# Side-chain substitutions in a minibinder for a DinB-like protein

The target is a DinB-like domain-containing protein.

Target sequence: MVEQPERKKNPKFLEYVYELNEGVELTEALALSLKRIDGLDIAQLNRVGLKTYEKDKWTIHKILQHLIDWERIWCFRAIIFARDEGAIPVAHDQEIMAENSNADERSNEQLINELRMVRESTIALFGSFNKALLDTNCVFFEYEMPLFAIGLTIPAHQIHHFRIIQERYLPLGNLE

Starting minibinder: MLERAERRLRDFMESPPGGFRLESVVAAYERVAREVRRKLSSGDERAIAEGRSILAKVDRALRKAGLLELLYNVQKELQ

Predicted starting complex, target first:
């Protein structure tokens, strides 16, 4: 028997996105996120190499690839909603994506350069949307959010992972 | 395949809120649903029994977790 349940909203994801951005608006949040990419100390990242703080954790390379891949996914979703195409986002298993990537064969320089380039594309995309488009209601999975919040997911995601890199990974480069 | 979905669900339920872990759960259980559909359509009594056993486990897990839209989509896949 197939019976569509009453839609449940789960505000926790959106609340987390807003919390990480600390109330900074989309245009500024994206601009700050690009400056943070430019501020990465590549030599420090290279000293960590492929070390992880725990056996089952991603390398820094996989984290960077994950940020790149999901930024493109979120931008694709933004386009679908902005163009009122009618498609519903497809769910992706981030663990399978990271496992199957060639991120560990790529240098931090290559990955950071790509992240910067994708972020510039993201800035152009969201900068192209007028207020009506940015206010488009996007409903997918258990979430309901305006299009500008999809845009905010990208810098929030970066903040989340950059904190992990700083707190858990960078100390590994100071050990022998 | 079912073990992977169960791990994704456990990780999601035990972690701080995050939309990306939910997507891993959705993706994993949708794969299980397609496998159950194949088993139920196989014409093989053993495969059909396995498919029903898996479906019962999926139904219980997703109801317990409150993921009712995902459960609805799993059921719809099976028609």
């Amino acid at each position: 028997m197939v019976e569509q349940p009453e839609r449940k909203k789960n505000p926790k994801f959106l609340e987390y996105v807003y919390e990480l951005n600390e109330g900074v608006e989309l245009t500024e949040a994206l601009a700050l996120s690009l400056k943070r990419i430019d501020g990465l100390d590549i030599a420090q990242l290279n000293r960590v190499g492929l070390k992880t703080y725990e056996k089952d954790k991603w390398t820094i390379h996989k984290i960077l690839q994950h940020l790149i891949d999901w930024e493109r996914i979120w931008c694709f979703r933004a386009i679908i909603f902005a163009r009122d195409e009618g498609a519903i986002p497809v769910a992706h298993d981030q663990e399978i994506m990271a496992e199957n990537s060639n991120a560990d064969e790529r240098s931090n320089e290559q990955l950071i350069n790509e992240l910067r380039m994708v972020r510039e594309s993201t800035i152009a995309l969201f900068g192209s949307f007028n207020k009506a488009l940015l206010d488009t209601n996007c409903v997918f999975f258990e979430y309901e959010m305006p299009l500008f919040a999809i845009g905010l997911t990208i810098p929030a995601h970066q903040i989340h992972h950059f904190r992990i890199i700083q707190e858990r990974y960078l100390p590994l480069g100071n050990l022998e | 395949m079912l073990e992977r979905a169960e791990r994704r669900l456990r990780d999601f339920m035990e972690s701080p809120p995050g939309g990306f872990r939910l997507e891993s759960v959705v993706a994993a259980y949708e794969r299980v649903a397609r496998e159950v559909r194949r088993k139920l359509s196989s014409g093989d009594e053993r495969a059909i029994a396995e498919g029903r056993s898996i479906l019962a486990k999926v139904d219980r897990a997703l109801r317990k977790a409150g993921l009712l839209e995902l459960l609805y989509n799993v059921q719809k896949e099976l028609q």

Every structure and binding outcome here comes from computational prediction, and none has been measured.

## 1. R8F

If R8F is applied to the binder, predicted binding drops sharply. In the starting design, R8 on helix 1 lies against the target's D93 and E95 and forms a salt bridge with D93. The variant cannot be placed on the target with confidence. Phenylalanine offers this acidic patch neither a charge nor a hydrogen bond donor, which may explain the loss. The starting design remains the incumbent.

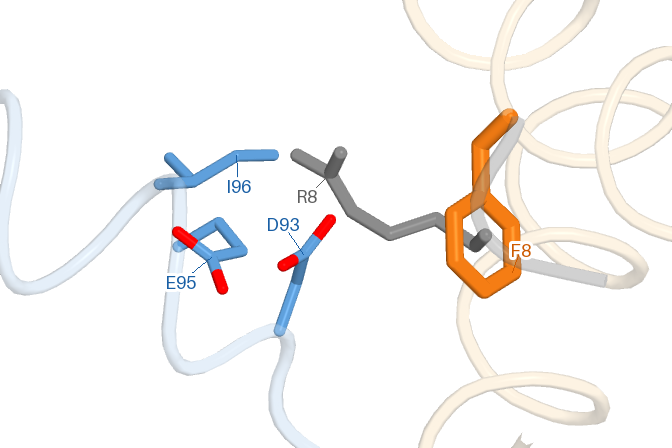
R8F laid onto the earlier design's pose, with the old side chain in gray, the new one in orange and target residues D93, E95 and I96 in blue. Here and below, any dashes link polar atoms that lie close in one sampled model; a bond that most other predictions lack is treated as absent in the text.

## 2. R8Y

With R8Y, the design is likely a far better binder than the incumbent. Tyrosine stays against the target's D93 and E95 and replaces the salt bridge with a hydrogen bond to D93. Since phenylalanine lacks only the hydroxyl, that group probably makes a ring acceptable here. Shifts elsewhere may contribute too, as binder F20 picks up the target's L20 and A156. R8Y is carried forward.

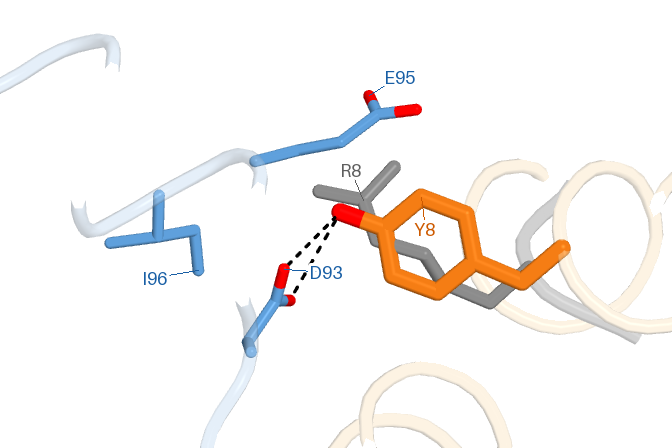
R8Y beside target residues D93, E95 and I96.

## 3. E23D

The modelled interaction of the E23D variant gains strength over the incumbent. On helix 2, aspartate preserves glutamate's contact with target W70, its salt bridge to R77 and its hydrogen bond to the H92 backbone, while letting go of F141. Binder R4 also gains a salt bridge to target E95. A shorter acid may hold the same polar partners with less flexibility to give up. E23D is kept.

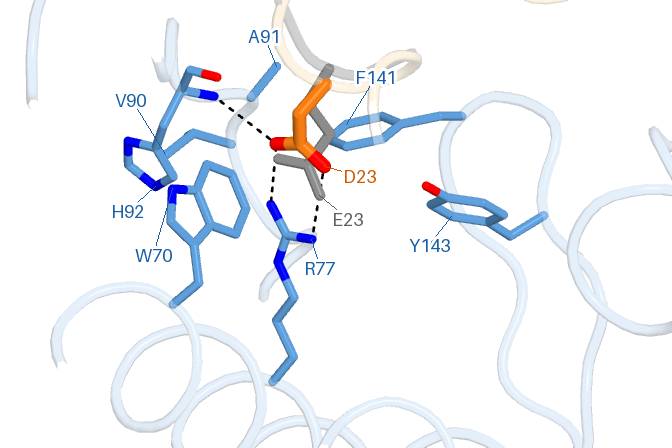
E23D among target residues including W70, R77, H92 and F141.

## 4. A27N

The binder is changed by A27N, with no net effect on predicted binding. Like alanine, asparagine at this helix 2 position rests against the target loop of A91, H92 and D93, and it adds a hydrogen bond to the A91 backbone. Salt bridges from binder R4 to target E95 and from binder R31 to target D93 disappear, perhaps cancelling the gain. A27 stays.

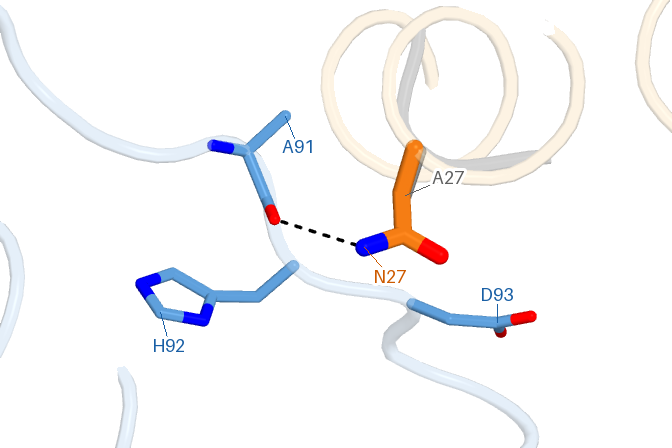
A27N next to target residues A91, H92 and D93.

## 5. F12T

If F12T is introduced, binding is expected to go down. F12 on helix 1 only grazes the target's N10, and threonine finds no lasting partner, so the contacts explain little. One possibility is that threonine, small and branched near the backbone, supports the binder's own helix less well. The incumbent keeps F12.

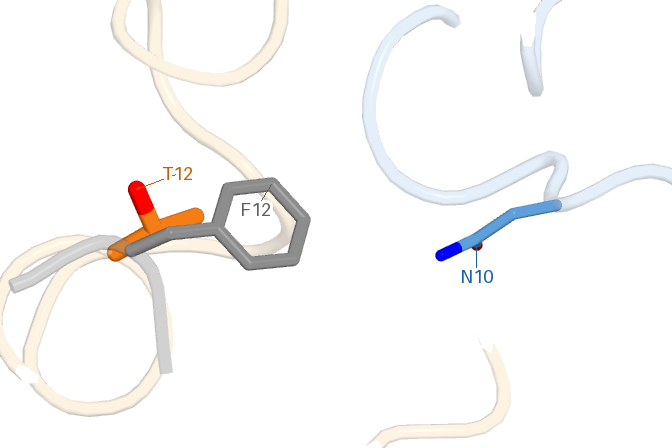
F12T near target residue N10.

## 6. P17G

P17G likely leaves the binder on par with the incumbent. The loop proline leans on the target's K12 and Y16, whereas glycine just brushes Y16 and H160. New interactions may make up the difference, including a salt bridge from binder R21 to target E95 and a hydrogen bond from binder D23 to target Y143. The incumbent is unchanged.

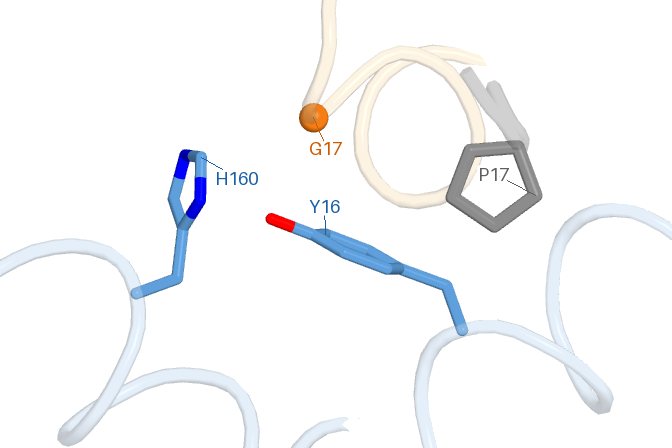
P17G near target residues Y16 and H160, with the old binder laid onto the new pose.

## 7. R4G

The predicted interaction of the R4G variant loses a great deal of strength against the incumbent. R4 on helix 1 forms a salt bridge with target E95, and with glycine there, no reliable bound arrangement emerges. Design 4 loses that bridge at no net cost, so glycine's tendency to destabilize helices may be part of the problem. R4 is retained.

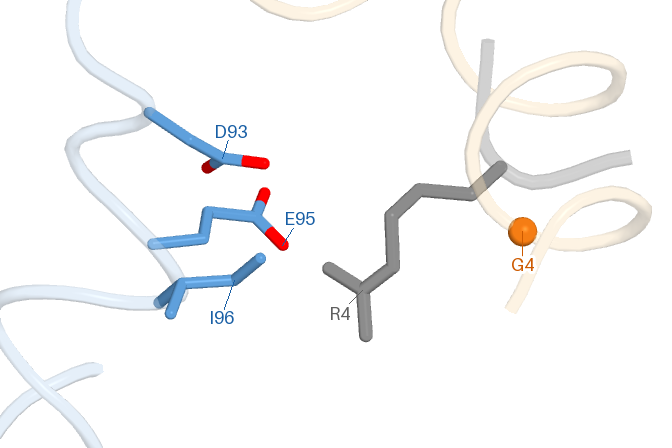
R4G laid onto the earlier design's pose, with target residues D93, E95 and I96.

## 8. E30W

The binder takes on E30W, and computed binding is essentially unchanged. E30 on helix 2 makes only glancing contact with target A91, and tryptophan settles against nothing on the target. A large hydrophobic ring presumably needs a surface to bury against before it can help. The substitution is set aside.

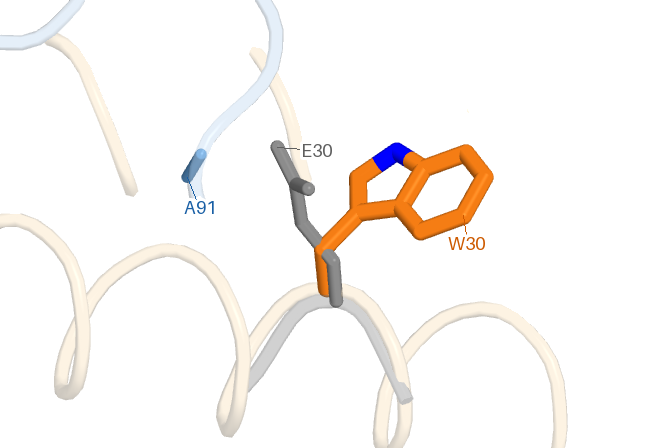
E30W near target residue A91.

## 9. Y8R and Y72F

If Y8R and Y72F are applied together, predicted binding stays flat. On helix 1, arginine trades tyrosine's hydrogen bond to target D93 for a salt bridge. On helix 4, phenylalanine touches target R7 just as tyrosine does.

Given design 2, undoing R8Y might seem bound to hurt. Tyrosine's advantage may depend on the surrounding sequence, which now includes E23D, or Y72F may compensate. This pair cannot separate those explanations, and neither substitution is kept.

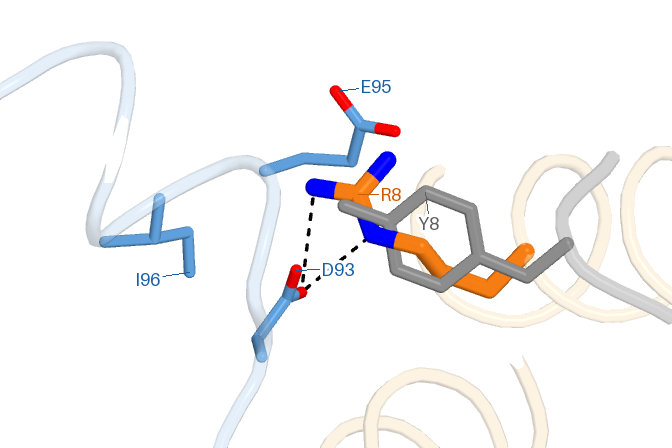
Y8R beside target residues D93, E95 and I96.

## 10. F12L

With F12L, the design is likely a far poorer binder than the incumbent. Leucine gives up phenylalanine's faint contact with target N10. Elsewhere, binder R4 and R7 lose their salt bridges to target E95, and binder E69 comes close to the like-charged target E142.

Leucine suits helices, so helix preference cannot explain both this result and F12T. The aromatic ring may instead help hold helix 1 in position. F12 stays.

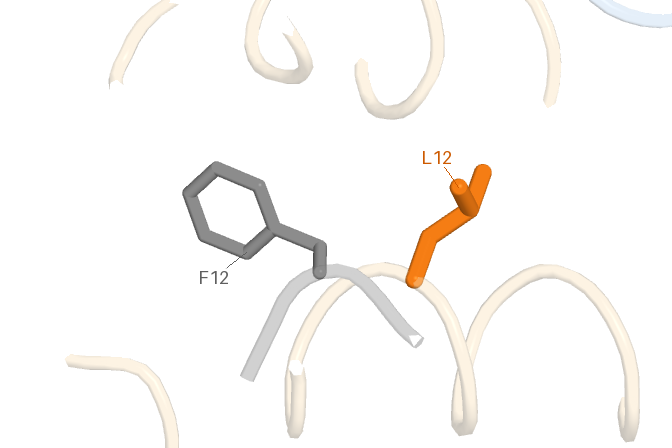
F12L with the old binder laid onto the new pose and no target residue close enough to draw.

## 11. L70R

The modelled interaction of the L70R variant loses strength against the incumbent. L70 on helix 4 makes a backbone hydrogen bond to target E142. Arginine instead lies against target K8 and E142 and forms a salt bridge with the latter. Meanwhile, neighboring binder E69 loses its salt bridges to target R7 and K9, so the new charge may disrupt more than it adds. The incumbent keeps L70.

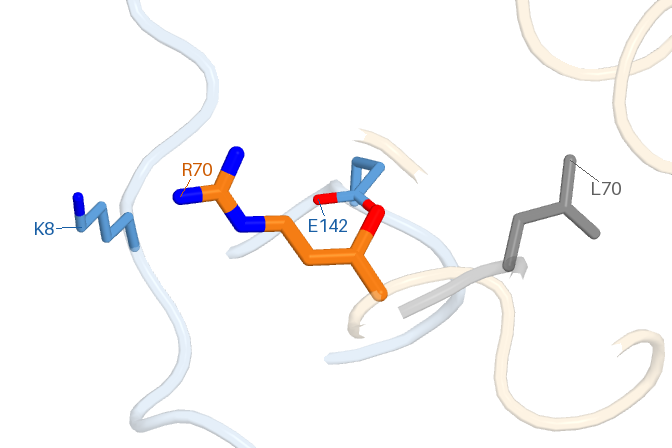
L70R with target residues K8 and E142, the old binder laid onto the new pose.

## 12. P17G and E69Y

The binder is changed by P17G and E69Y, and the prediction is enhanced binding. Glycine again gives up proline's packing against target K12 and Y16. On helix 4, Y69 exchanges glutamate's salt bridges to target R7 and K9 for hydrogen bonds to Q4 and R7. It also nestles against the target's Q4 and P5 while keeping contact with F141 and E142.

P17G alone is neutral on this same incumbent, which points to E69Y, though the two could cooperate. Tyrosine plausibly suits this site by combining a broad packing surface with a polar tip. Both substitutions are carried forward.

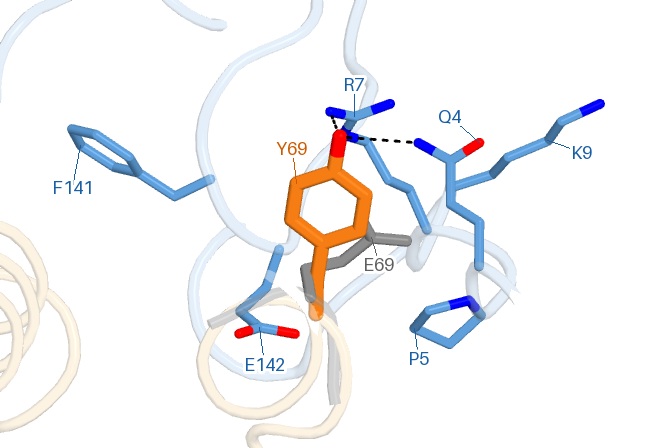
E69Y among target residues Q4, P5, R7, K9, F141 and E142.

## 13. R7K

If R7K is applied to the binder, binding is expected to hold level. The helix 1 arginine forms a salt bridge with target E95, while lysine has no consistent target contact despite carrying the same charge. New contacts from binder L71, Q75 and Q79 to the target's N-terminal tip may offset that loss. The incumbent keeps its arginine.

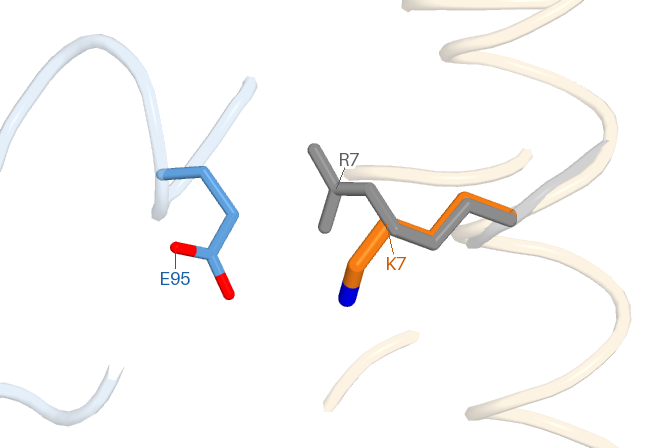
Binder substitution R7K near target residue E95.

## 14. D23V

D23V likely makes a poorer binder than the incumbent. Valine fits against the target's W70, A91, H92, Q94 and F141, but it cannot reproduce aspartate's salt bridge to R77 or hydrogen bond to the H92 backbone. Both acids tried at this helix 2 position make those polar links, which appear to be worth more than extra nonpolar contact. D23 stays.

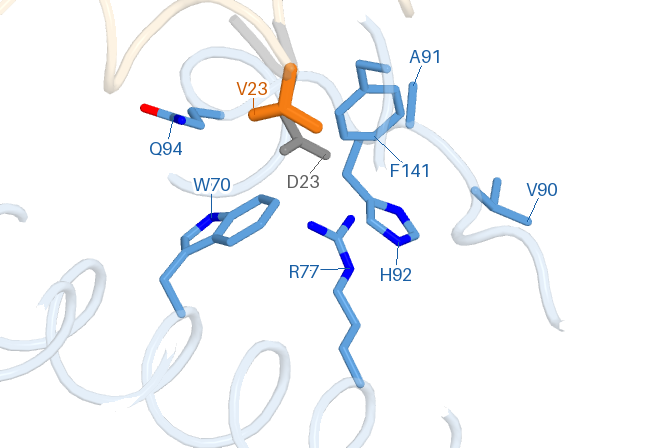
D23V among target residues including W70, R77, H92, Q94 and F141.

## 15. F20T

The computed interaction of the F20T variant is weaker than the incumbent's. F20 on helix 2 sits in a largely hydrophobic and aromatic site formed by the target's F13, Y16, L20, A156, H157 and H160. Threonine instead touches target H66 and W70 and hydrogen bonds to Q94. That bond probably cannot repay the loss of a buried ring, and the substitution is dropped.

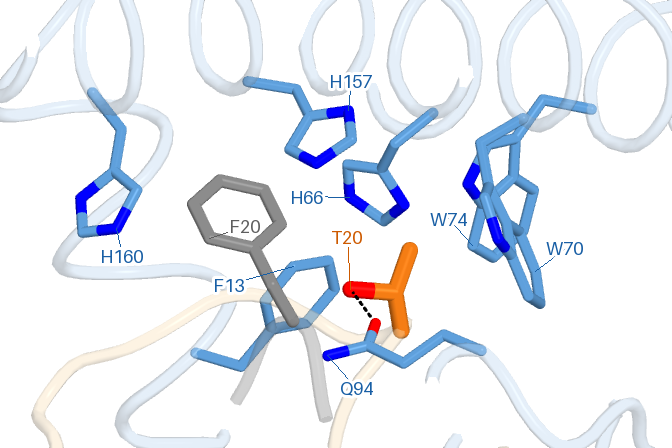
F20T with target residues including F13, H66, W70, Q94 and H157.

## 16. F20S

The binder takes on F20S, and predicted binding is impaired. Serine also abandons phenylalanine's site among the target helices, resting against target W70 and Q94 and hydrogen bonding to Q94. Branched and unbranched polar residues both fall short, which suggests that the missing ingredient is hydrophobic bulk. F20 is retained.

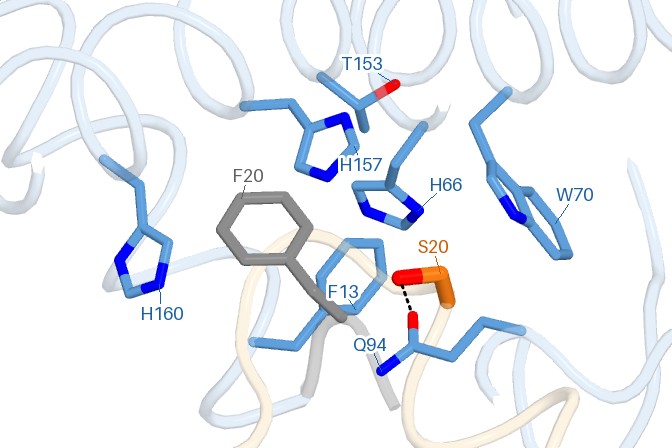
F20S with target residues including F13, W70, Q94, H157 and H160.

## 17. Y72F

If Y72F is made on its own, predicted binding stays flat. In the incumbent, Y72 on helix 4 lies along the target's V2, E3, Q4 and P5, and phenylalanine covers the same stretch. The hydroxyl seems dispensable here, in contrast to binder position 8, where tyrosine has a hydrogen bond partner. The incumbent stands.

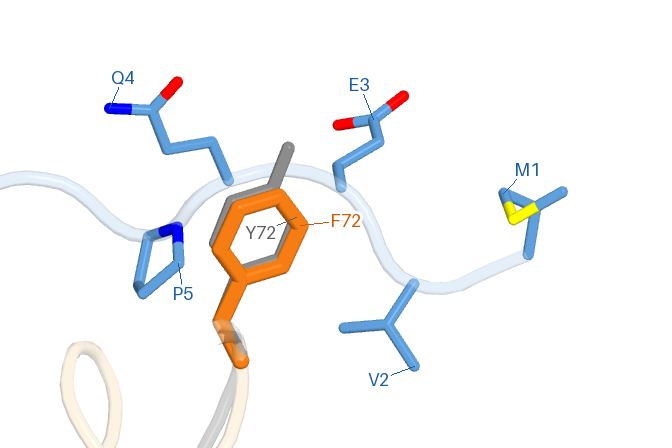
Y72F alongside target residues M1 through P5.

## 18. A65N and Y72A

With A65N and Y72A, the binder is likely on par with the incumbent. Position 65 on helix 3 has no persistent target contact as either residue. Alanine at 72 loses the ring's contacts with target V2 through P5, and binder Y69 loses its hold on target Q4. Unless A65N compensates indirectly, this end of the target seems to contribute little. Neither substitution is adopted.

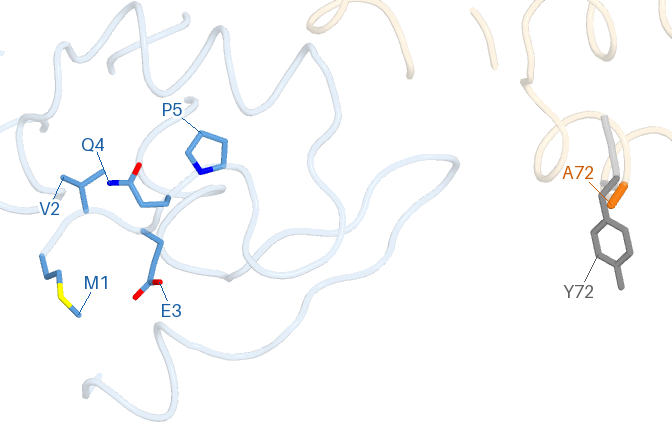
Y72A alongside target residues M1 through P5.

## What this target wants from a binder

Design 12 is the best of the series. It carries R8Y, P17G, E23D and E69Y, has a confidently modelled interface and is predicted to bind far better than the start.

Final sequence: MLERAERYLRDFMESPGGGFRLDSVVAAYERVAREVRRKLSSGDERAIAEGRSILAKVDRALRKAGLLYLLYNVQKELQ

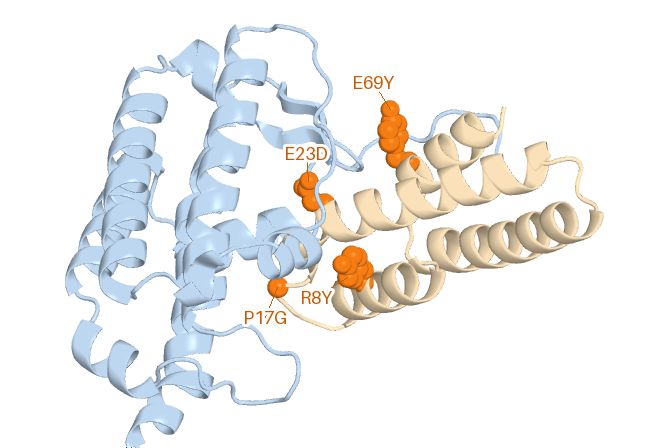
The whole final complex, with the target in pale blue, the binder in pale orange and side chains that differ from the start as orange spheres.

On binder helix 2, the predictions favor a large hydrophobic ring at position 20, facing the target's helices, and a short acid at 23 to engage target R77 and the H92 backbone. Small polar residues at 20 and valine at 23 are disfavored, even though they make new contacts.

On helix 1, position 8 appears to need a polar group for target D93. Tyrosine does best, although its lead over arginine is not seen in every context, and phenylalanine is one to avoid. The predictions also favor keeping binder R4 and F12, even though F12 scarcely meets the target.

On helix 4, they favor tyrosine at 69, tested alongside glycine at 17, to span the target's N-terminal loop and its F141 and E142. Leucine is preferred to arginine at 70. Binder positions 7, 17, 27, 30, 65 and 72 tolerate the substitutions tried, with no predicted gain that can be assigned to them.